Mutating a minibinder against HicA

The site on the HicA protein posed a mixed chemical problem. Its helical surface placed small hydrophobic side chains among arginines and lysines, whose charged tips sit on long, partly greasy stems. A partner, here a 68-residue minibinder, had to cover the nonpolar surface while leaving those charges access to water or to polar groups.

Target sequence: MDKDIADIIAWAEANQWTVKTTGDGYKRFYDPDDNYIVEYPNTPSNARRRMAALKVKLKNAGLQVPPPSKKEQRAMRNKLKKTETEGE

Starting binder: SRARLRRRIRRNIQFDQDILQFLDQFDANPNAQPDGGKTRGQQRRENQQLKRLARRDIRRYRRLLRRL

Co-folded model of the target and the binder:
């Protein structure tokens, strides 16, 4: 599996997006309001173009792309946990 | 930290610049085949839209960088 697509899927799901796999192996991305945004094929013929299109469309729909590094993601989780406990 | 945020913003600008360069090269290549089911014209129009979004994103990041 392409590491870029795996990292993007994990990041999207961490941000309340839903990613569904079709019978043909396409990854379909739905935003937190359940709007269909974009799909990425299992074996793209124009792989670099399809990845660029995926990234631009996800970013335009409100997802941070490229995803933060793993270190940055841990720091963001810690900050978010602190805010949630203070916000109640 | 502010330094970490600036580095992140600069990485995002570079990311968008790399996309713009790639899409320009794709559109300039007479041997590049469009995605399945698309004409060459449809592919160029889609790529132009993607470039506009990327350029807008760069403008936003540069504005943010100036405020830091």
């Amino acid at each position: 599996m392409d590491k870029d697509i795996a990292d993007i899927i994990a990041w999207a799901e961490a941000n309340q997006w839903t990613v569904k796999t079709t019978g043909d192996g396409y990854k379909r991305f739905y935003d937190p309001d359940d709007n269909y945004i974009v799909e990425y094929p299992n074996t793209p013929s124009n792989a670099r173009r399809r990845m660029a299109a995926l990234k631009v469309k996800l970013k335009n729909a409100g997802l941070q792309v490229p995803p933060p590094s793993k270190k940055e993601q841990r720091a963001m989780r810690n900050k978010l946990k602190k805010t949630e406990t203070e916000g109640e | 930290s502010r330094a970490r945020l600036r580095r992140r913003i600069r990485r995002n600008i570079q990311f968008d610049q790399d996309i713009l360069q790639f899409l320009d090269q794709f559109d300039a290549n007479p041997n590049a085949q469009p995605d399945g089911g698309k004409t060459r014209g449809q592919q160029r129009r889609e790529n132009q839209q993607l470039k506009r979004l990327a350029r807008r994103d760069i403008r936003r990041y540069r504005r943010l960088l100036r405020r830091l």

No binding was measured; every structure and effect described here came from computational prediction.

In the starting model, the binder's first helix laid Phe15, Ile19, Phe22 and Phe26 along the target. A loop carrying Asp35 approached the target's Asn46 and Arg49, and a second helix supplied Leu50 and Leu53. The binder's Asp16 and Asp57 formed salt bridges with the target's Lys59. Each design was made from, and compared with, the best one so far, called the reference.

1. With arginine in place of Asn12, the binder was predicted to bind about as well as before. This first-helix asparagine had only grazed the target's Lys59, Val65 and Pro66, and arginine made similarly faint contact with Lys59 and Gln64. Little seemed to be at stake for either side chain, and the starting design remained the reference.

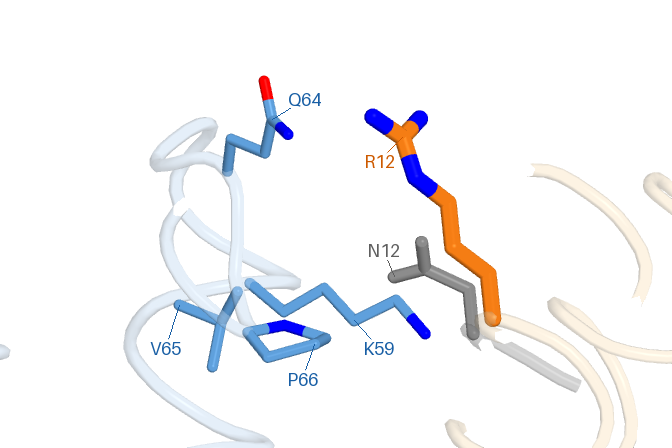
Arginine in place of Asn12 near the target's Lys59 and Gln64, with the old side chain gray, the new one orange and target residues blue. Only one of the repeated predictions is pictured each time, with dashes for its possible hydrogen bonds; only those that persist from model to model count as bonds in the text.

2. As a variant of the reference, the design with alanine in place of Asp35 and tyrosine in place of Leu53 was predicted to be a far weaker binder. It could not be placed reliably on the target. Asp35 had hydrogen-bonded to the target's Asn46 and paired with Arg49, while Leu53 had rested on Val56 and Asn60. Either the missing carboxylate or the bulkier ring could have been responsible, and both mutations were dropped.

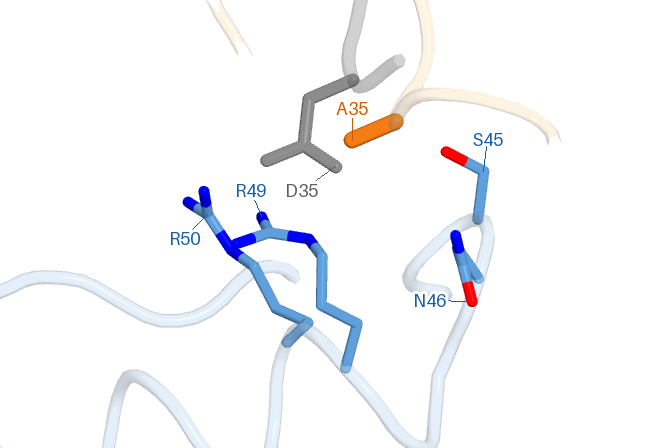
Alanine in place of Asp35, with the target's Asn46, Arg49 and Arg50.

3. Our calculations indicated that serine in place of Arg8 was roughly neutral toward complex formation. The first-helix arginine had just brushed the target's Gln64, and the shorter serine made no lasting contact. So marginal an interaction was apparently dispensable, and the reference stood.

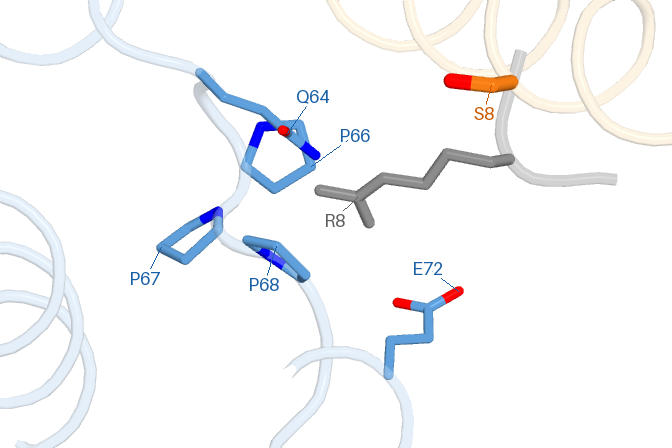
Serine in place of Arg8, with the target's Gln64, Pro66 and Glu72.

4. With tyrosine in place of Phe15 and asparagine in place of Asp35, the binder was expected to bind less well. Tyrosine kept the packing on the target's Lys55, Val65 and Pro66 and added a hydrogen bond to Lys55. Asparagine hydrogen-bonded to the target's Ser45 and Arg49, but gave up the Asn46 bond and the Arg49 salt bridge. The new bonds may have been poor payment for a charge pair, although the mutations could not be judged separately. Neither was kept.

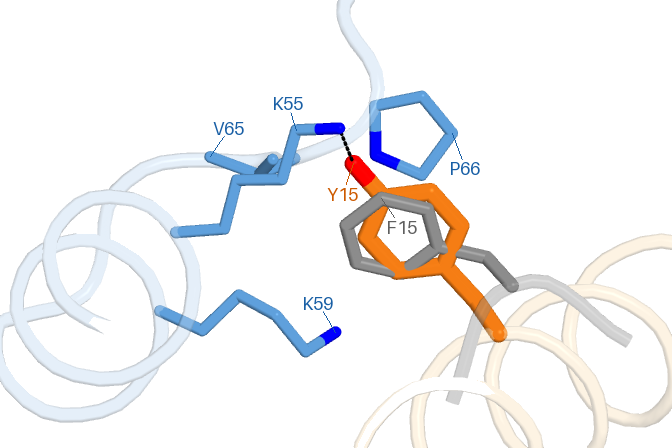
Tyrosine in place of Phe15, with the target's Lys55, Val65 and Pro66.

5. The variant with leucine in place of Glu46 was modelled as a much weaker binder and was discarded. This second-helix glutamate had scarcely reached the target's Arg49, and leucine found no stable partner. Elsewhere, the binder's Phe22 gained packing on the target's Ala52, and its Lys38 no longer lay close to the like-charged Arg49. These contacts did not explain the loss; perhaps the acid helped offset the positive charge on both proteins.

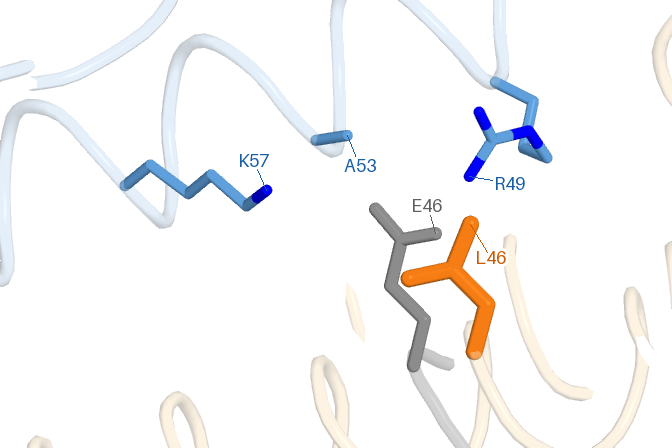
Leucine in place of Glu46, with the target's Arg49, Ala53 and Lys57.

6. Calculations indicated that arginine in place of Ile19, together with phenylalanine in place of Leu53, strongly disfavored complex formation. No dependable binding arrangement emerged. Ile19 had covered the target's Ala52 and Val56 from the first helix, and Leu53 had met Val56 from the second. Burying a charge or crowding in a ring could each have spoiled this nonpolar patch, so the reference was retained.

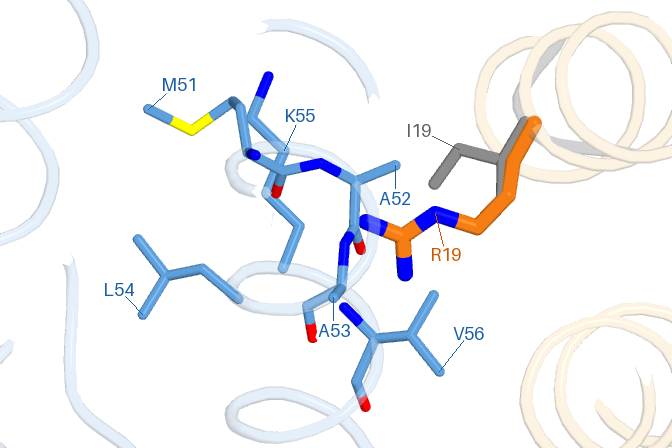
Arginine in place of Ile19, overlaid on the earlier pose, with the target's Ala52, Lys55 and Val56.

7. With asparagine in place of Phe22 and glutamate in place of Gln43, the binder was predicted to bind worse. The ring had lain against the target's Arg48 and Arg49, whereas asparagine held on to neither. Glutamate preserved the second helix's packing on Arg49 and added a salt bridge, but the binder's Gln33 and Asp35 lost their hydrogen bonds to the target's Asn46. The new charge pair apparently did not cover the losses, and the design was set aside.

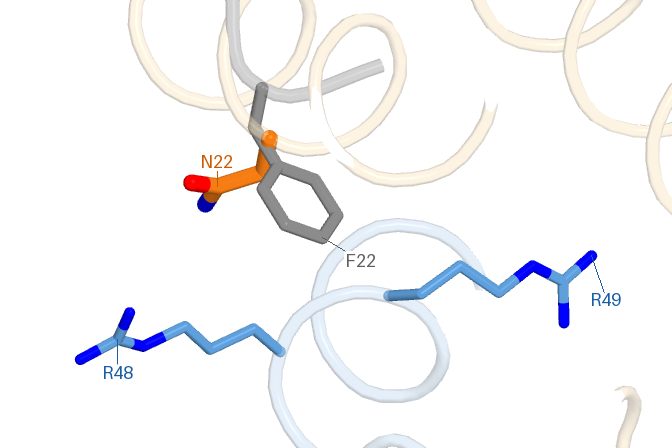
Asparagine in place of Phe22, with the target's Arg48 and Arg49.

8. The variant carrying tryptophan in place of Phe15 was computed to be a weaker binder than the reference, which stayed unchanged. Both rings packed on the target's Lys55, Val65 and Pro66. The contacts therefore offered no explanation, though the larger indole may have fitted that space less comfortably.

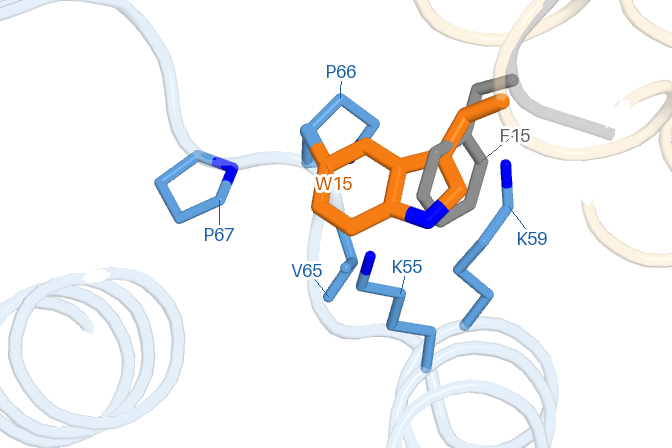
Tryptophan in place of Phe15, with the target's Lys55, Val65 and Pro66.

9. Our calculations indicated that arginine in place of Leu50 heavily disfavored the complex. Leucine had packed from the second helix onto the target's Ala53, Val56 and Lys57; with arginine, the binder's position became uncertain. A long cation probably suited neither the nonpolar surface nor the neighboring lysine, and the mutation was rejected.

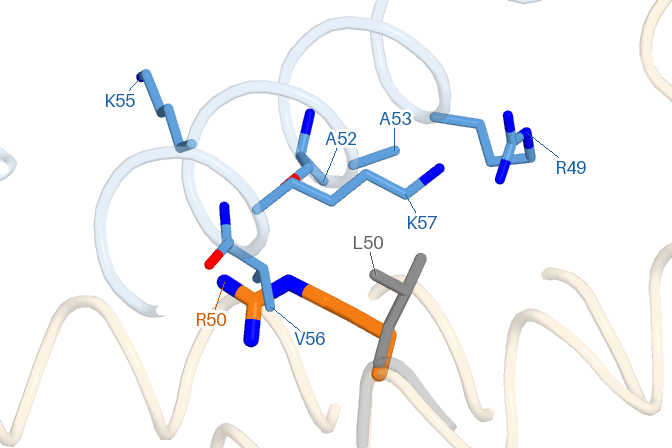
Arginine in place of Leu50, overlaid on the earlier pose, with the target's Ala53, Val56 and Lys57.

10. With tyrosine in place of Arg11 and phenylalanine in place of Glu46, the binder was expected to bind far worse. Arg11, in the first helix, had formed a salt bridge with the target's Glu72, and Glu46 had lightly touched Arg49. The variant had no trustworthy pose and was dropped. It echoed design 5, where a hydrophobic residue also replaced Glu46, but losing Arg11 could have contributed.

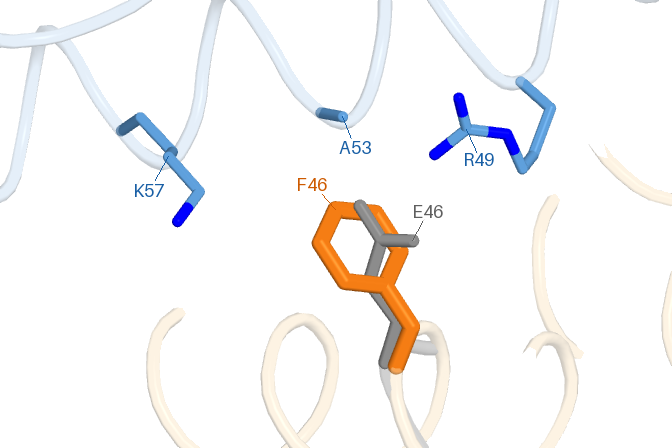
Phenylalanine in place of Glu46, with the target's Arg49, Ala53 and Lys57.

11. The design with valine in place of both Leu50 and Leu53 was predicted to be a weaker binder and was not kept. The binder's Val50 still touched the target's Ala53 and Val56 but no longer reached Lys57, while Val53 retained the contacts with Val56 and Asn60. Valine is shorter than leucine and less favorable in a helix, and either property might have mattered.

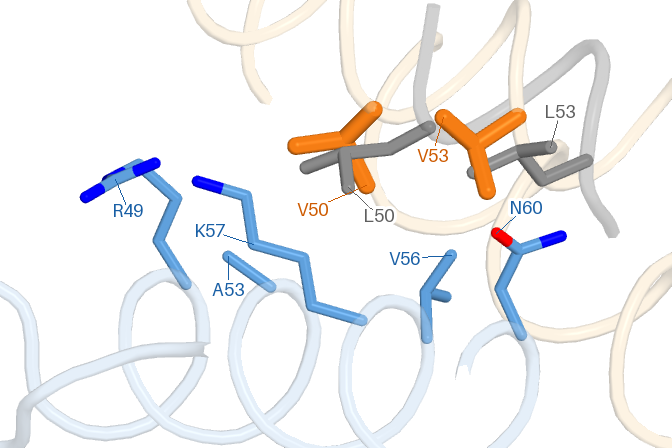
Valines in place of Leu50 and Leu53, with the target's Ala53, Val56, Lys57 and Asn60.

12. Modelling indicated that glutamine in place of Leu23 and glutamate in place of Leu50 together strongly disfavored complex formation. Leu23, in the first helix, had only skimmed the target's Arg49, whereas Leu50 had covered Ala53, Val56 and Lys57. The variant gave no credible pose and was discarded. Taken with design 9, it suggested that charge of either sign was unwelcome at binder position 50, though the glutamine might have shared the blame.

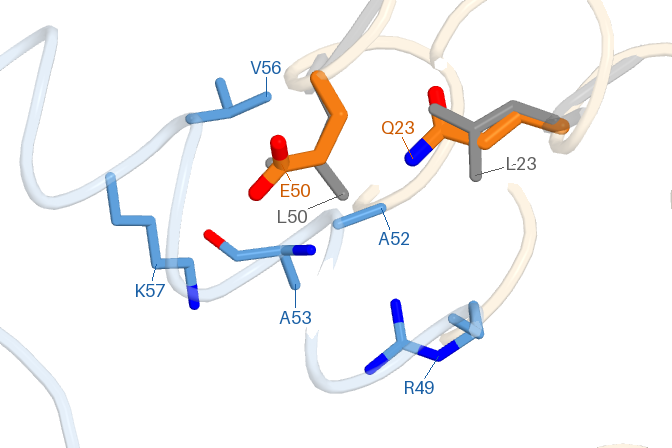
Glutamate in place of Leu50 and glutamine in place of Leu23, overlaid on the earlier pose, with the target's Arg49, Ala53 and Val56.

13. With leucine in place of Phe15, the binder was predicted to bind better, and this design became the reference. Leucine packed on the same target residues as phenylalanine, namely Lys55, Val65 and Pro66, so no new partner accounted for the gain. Considering the poorer designs with tryptophan and tyrosine, a smaller, more flexible hydrophobe may simply have fitted better.

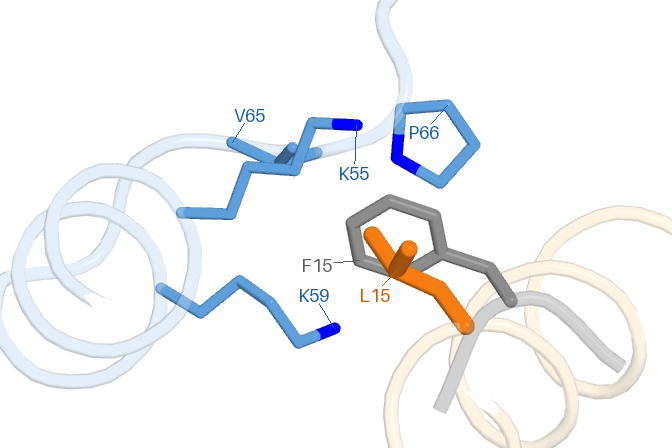
Leucine in place of Phe15, with the target's Lys55, Val65 and Pro66.

14. As a variant of the new reference, the design with methionine in place of Phe26 and glutamate in place of Gln33 was a weaker binder in the model. Methionine kept the ring's packing on the target's Arg49 but not on Asn46, and the loop's backbone hydrogen bond from position 33 to Asn46 faded to a light touch. The binder's Asp35 and Gly36 also lost hydrogen bonds to the target's Asn46 and Ser45, respectively. This end of the interface seemed to have loosened, and neither mutation was retained.

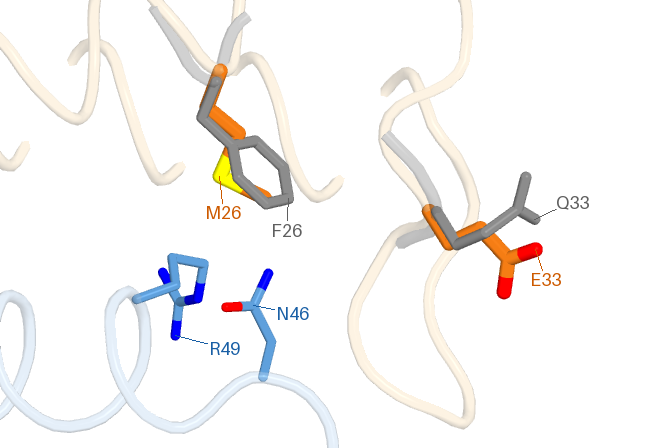
Methionine in place of Phe26 and glutamate in place of Gln33, with the target's Asn46 and Arg49.

15. Our calculations indicated that glutamate in place of Phe22 favored complex formation. Where the ring had packed on the target's Arg48 and Arg49, glutamate lay along Arg48 and formed a salt bridge with it. The binder's Asp35 gained packing on the target's Arg50, and its Glu46 paired with the target's Lys57, although the loop's hydrogen bonds to Ser45 and Asn46 disappeared. Glutamate presumably offered reach and charge that the asparagine of design 7 lacked. It joined Leu15 in the reference.

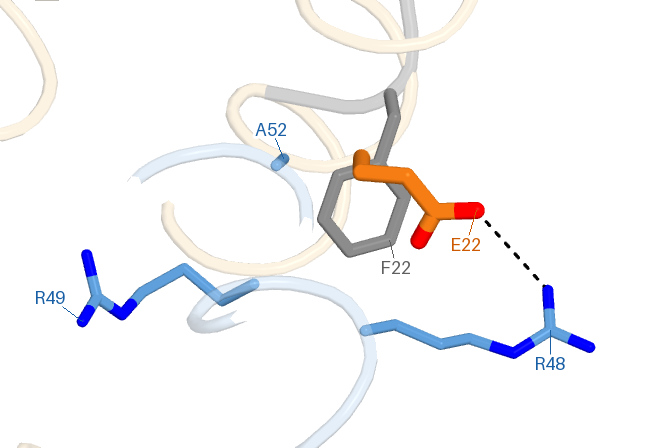
Glutamate in place of Phe22, with the target's Arg48 and Arg49.

16. With leucine in place of Ile19 and valine in place of Gly36, the binder was expected to bind better, and both mutations were carried forward. Leucine added the target's Ala53 to the existing contacts with Ala52 and Val56. In the loop, glycine had grazed the target's Ser45, and valine grazed Tyr26 instead. The binder's Asn12 and Leu15 now packed on the target's Lys59, and its Glu22 on Arg49, while the Asn12 hydrogen bond to Lys59, the Gln43 packing on Arg49 and the Glu46 bridge to Lys57 were lost. A better-seated first helix was a plausible cause, but neither mutation was tested alone.

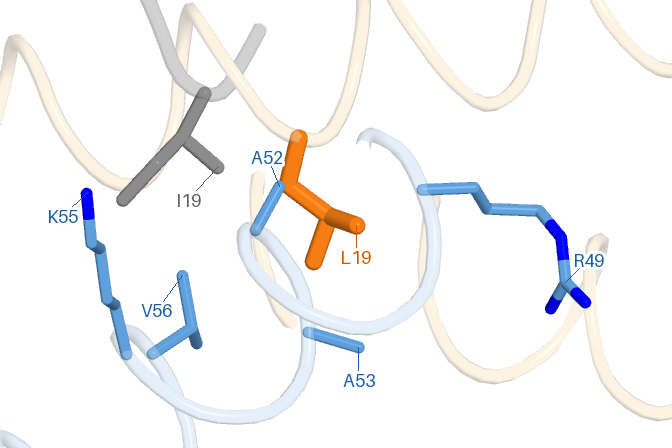
Leucine in place of Ile19, with the target's Ala52, Ala53 and Val56.

17. The variant with phenylalanine in place of Glu22 was predicted to be a far weaker binder than the reference and was dropped. Glutamate had rested against the target's Arg48 and Arg49; with the ring restored, no reliable pose was found. Since the starting design had accommodated phenylalanine here, the intervening mutations had apparently changed what this position could accept.

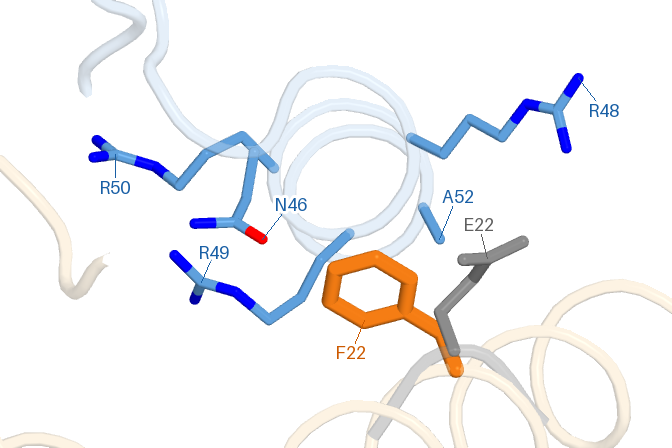
Phenylalanine in place of Glu22, overlaid on the earlier pose, with the target's Arg48 and Arg49.

18. Calculations indicated that tyrosine in place of Glu22 greatly disfavored complex formation, and the reference stood. The binder adopted a different pose, in which tyrosine packed on the target's Val56 and hydrogen-bonded to Lys59, away from Arg48 and Arg49. Those contacts belonged to a rearranged complex and again suggested that the reference's pose no longer suited a ring here.

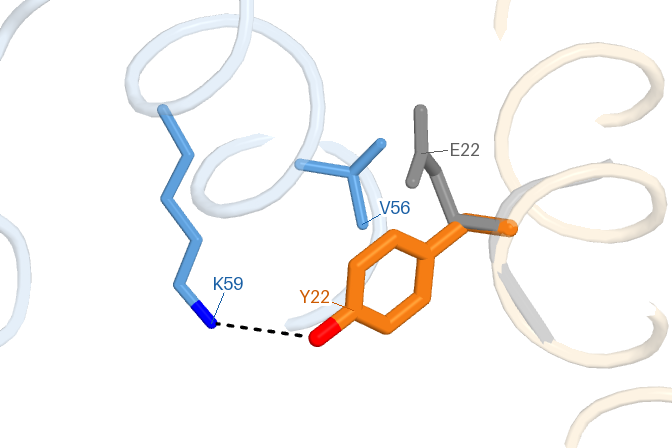
Tyrosine in place of Glu22, with the old binder overlaid on the new pose, and the target's Val56 and Lys59.

The best design overall was design 16, which carried Leu15, Leu19, Glu22 and Val36. It was predicted to bind far better than the starting binder, and its interface was modelled with confidence.

Final binder: SRARLRRRIRRNIQLDQDLLQELDQFDANPNAQPDVGKTRGQQRRENQQLKRLARRDIRRYRRLLRRL

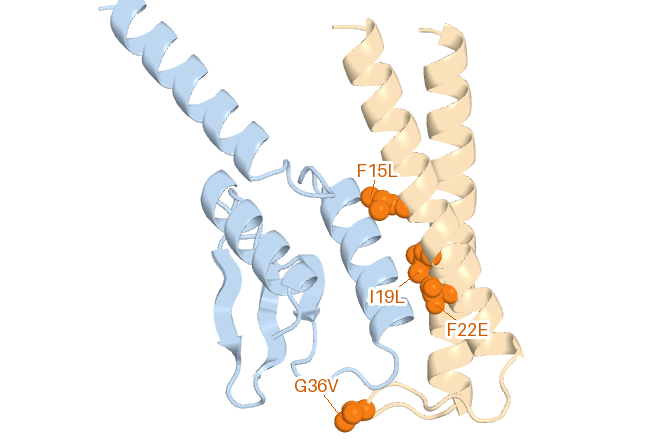
The whole final complex, with the target pale blue, the binder pale orange and side chains that differ from the start as orange spheres.

The predictions favored a binder with moderate-sized hydrophobes in the middle of the site and acids beside the target's basic residues. Leucine at binder position 15 covered the target's Lys55, Lys59 and Val65, and leucine at 19 covered Ala52, Ala53 and Val56. The binder's Glu22, Leu23 and Phe26 packed around the target's Arg49, with Glu22 also meeting Arg48. Its Asp35 paired with Arg49 and Arg50, while Asp16 and Asp57, accompanied by Tyr61, held the target's Lys59.

The predictions also favored keeping the binder's Glu46, Leu50 and Leu53, although none was among the main contacts of the final model. They argued against larger rings at position 15, a hydrophobe at 46, arginine at 50 and, in the final background, an aromatic residue at 22. Designs that removed the charge at 35, or put a charge at 19 or a ring at 53, also fared poorly, but always with a second mutation present.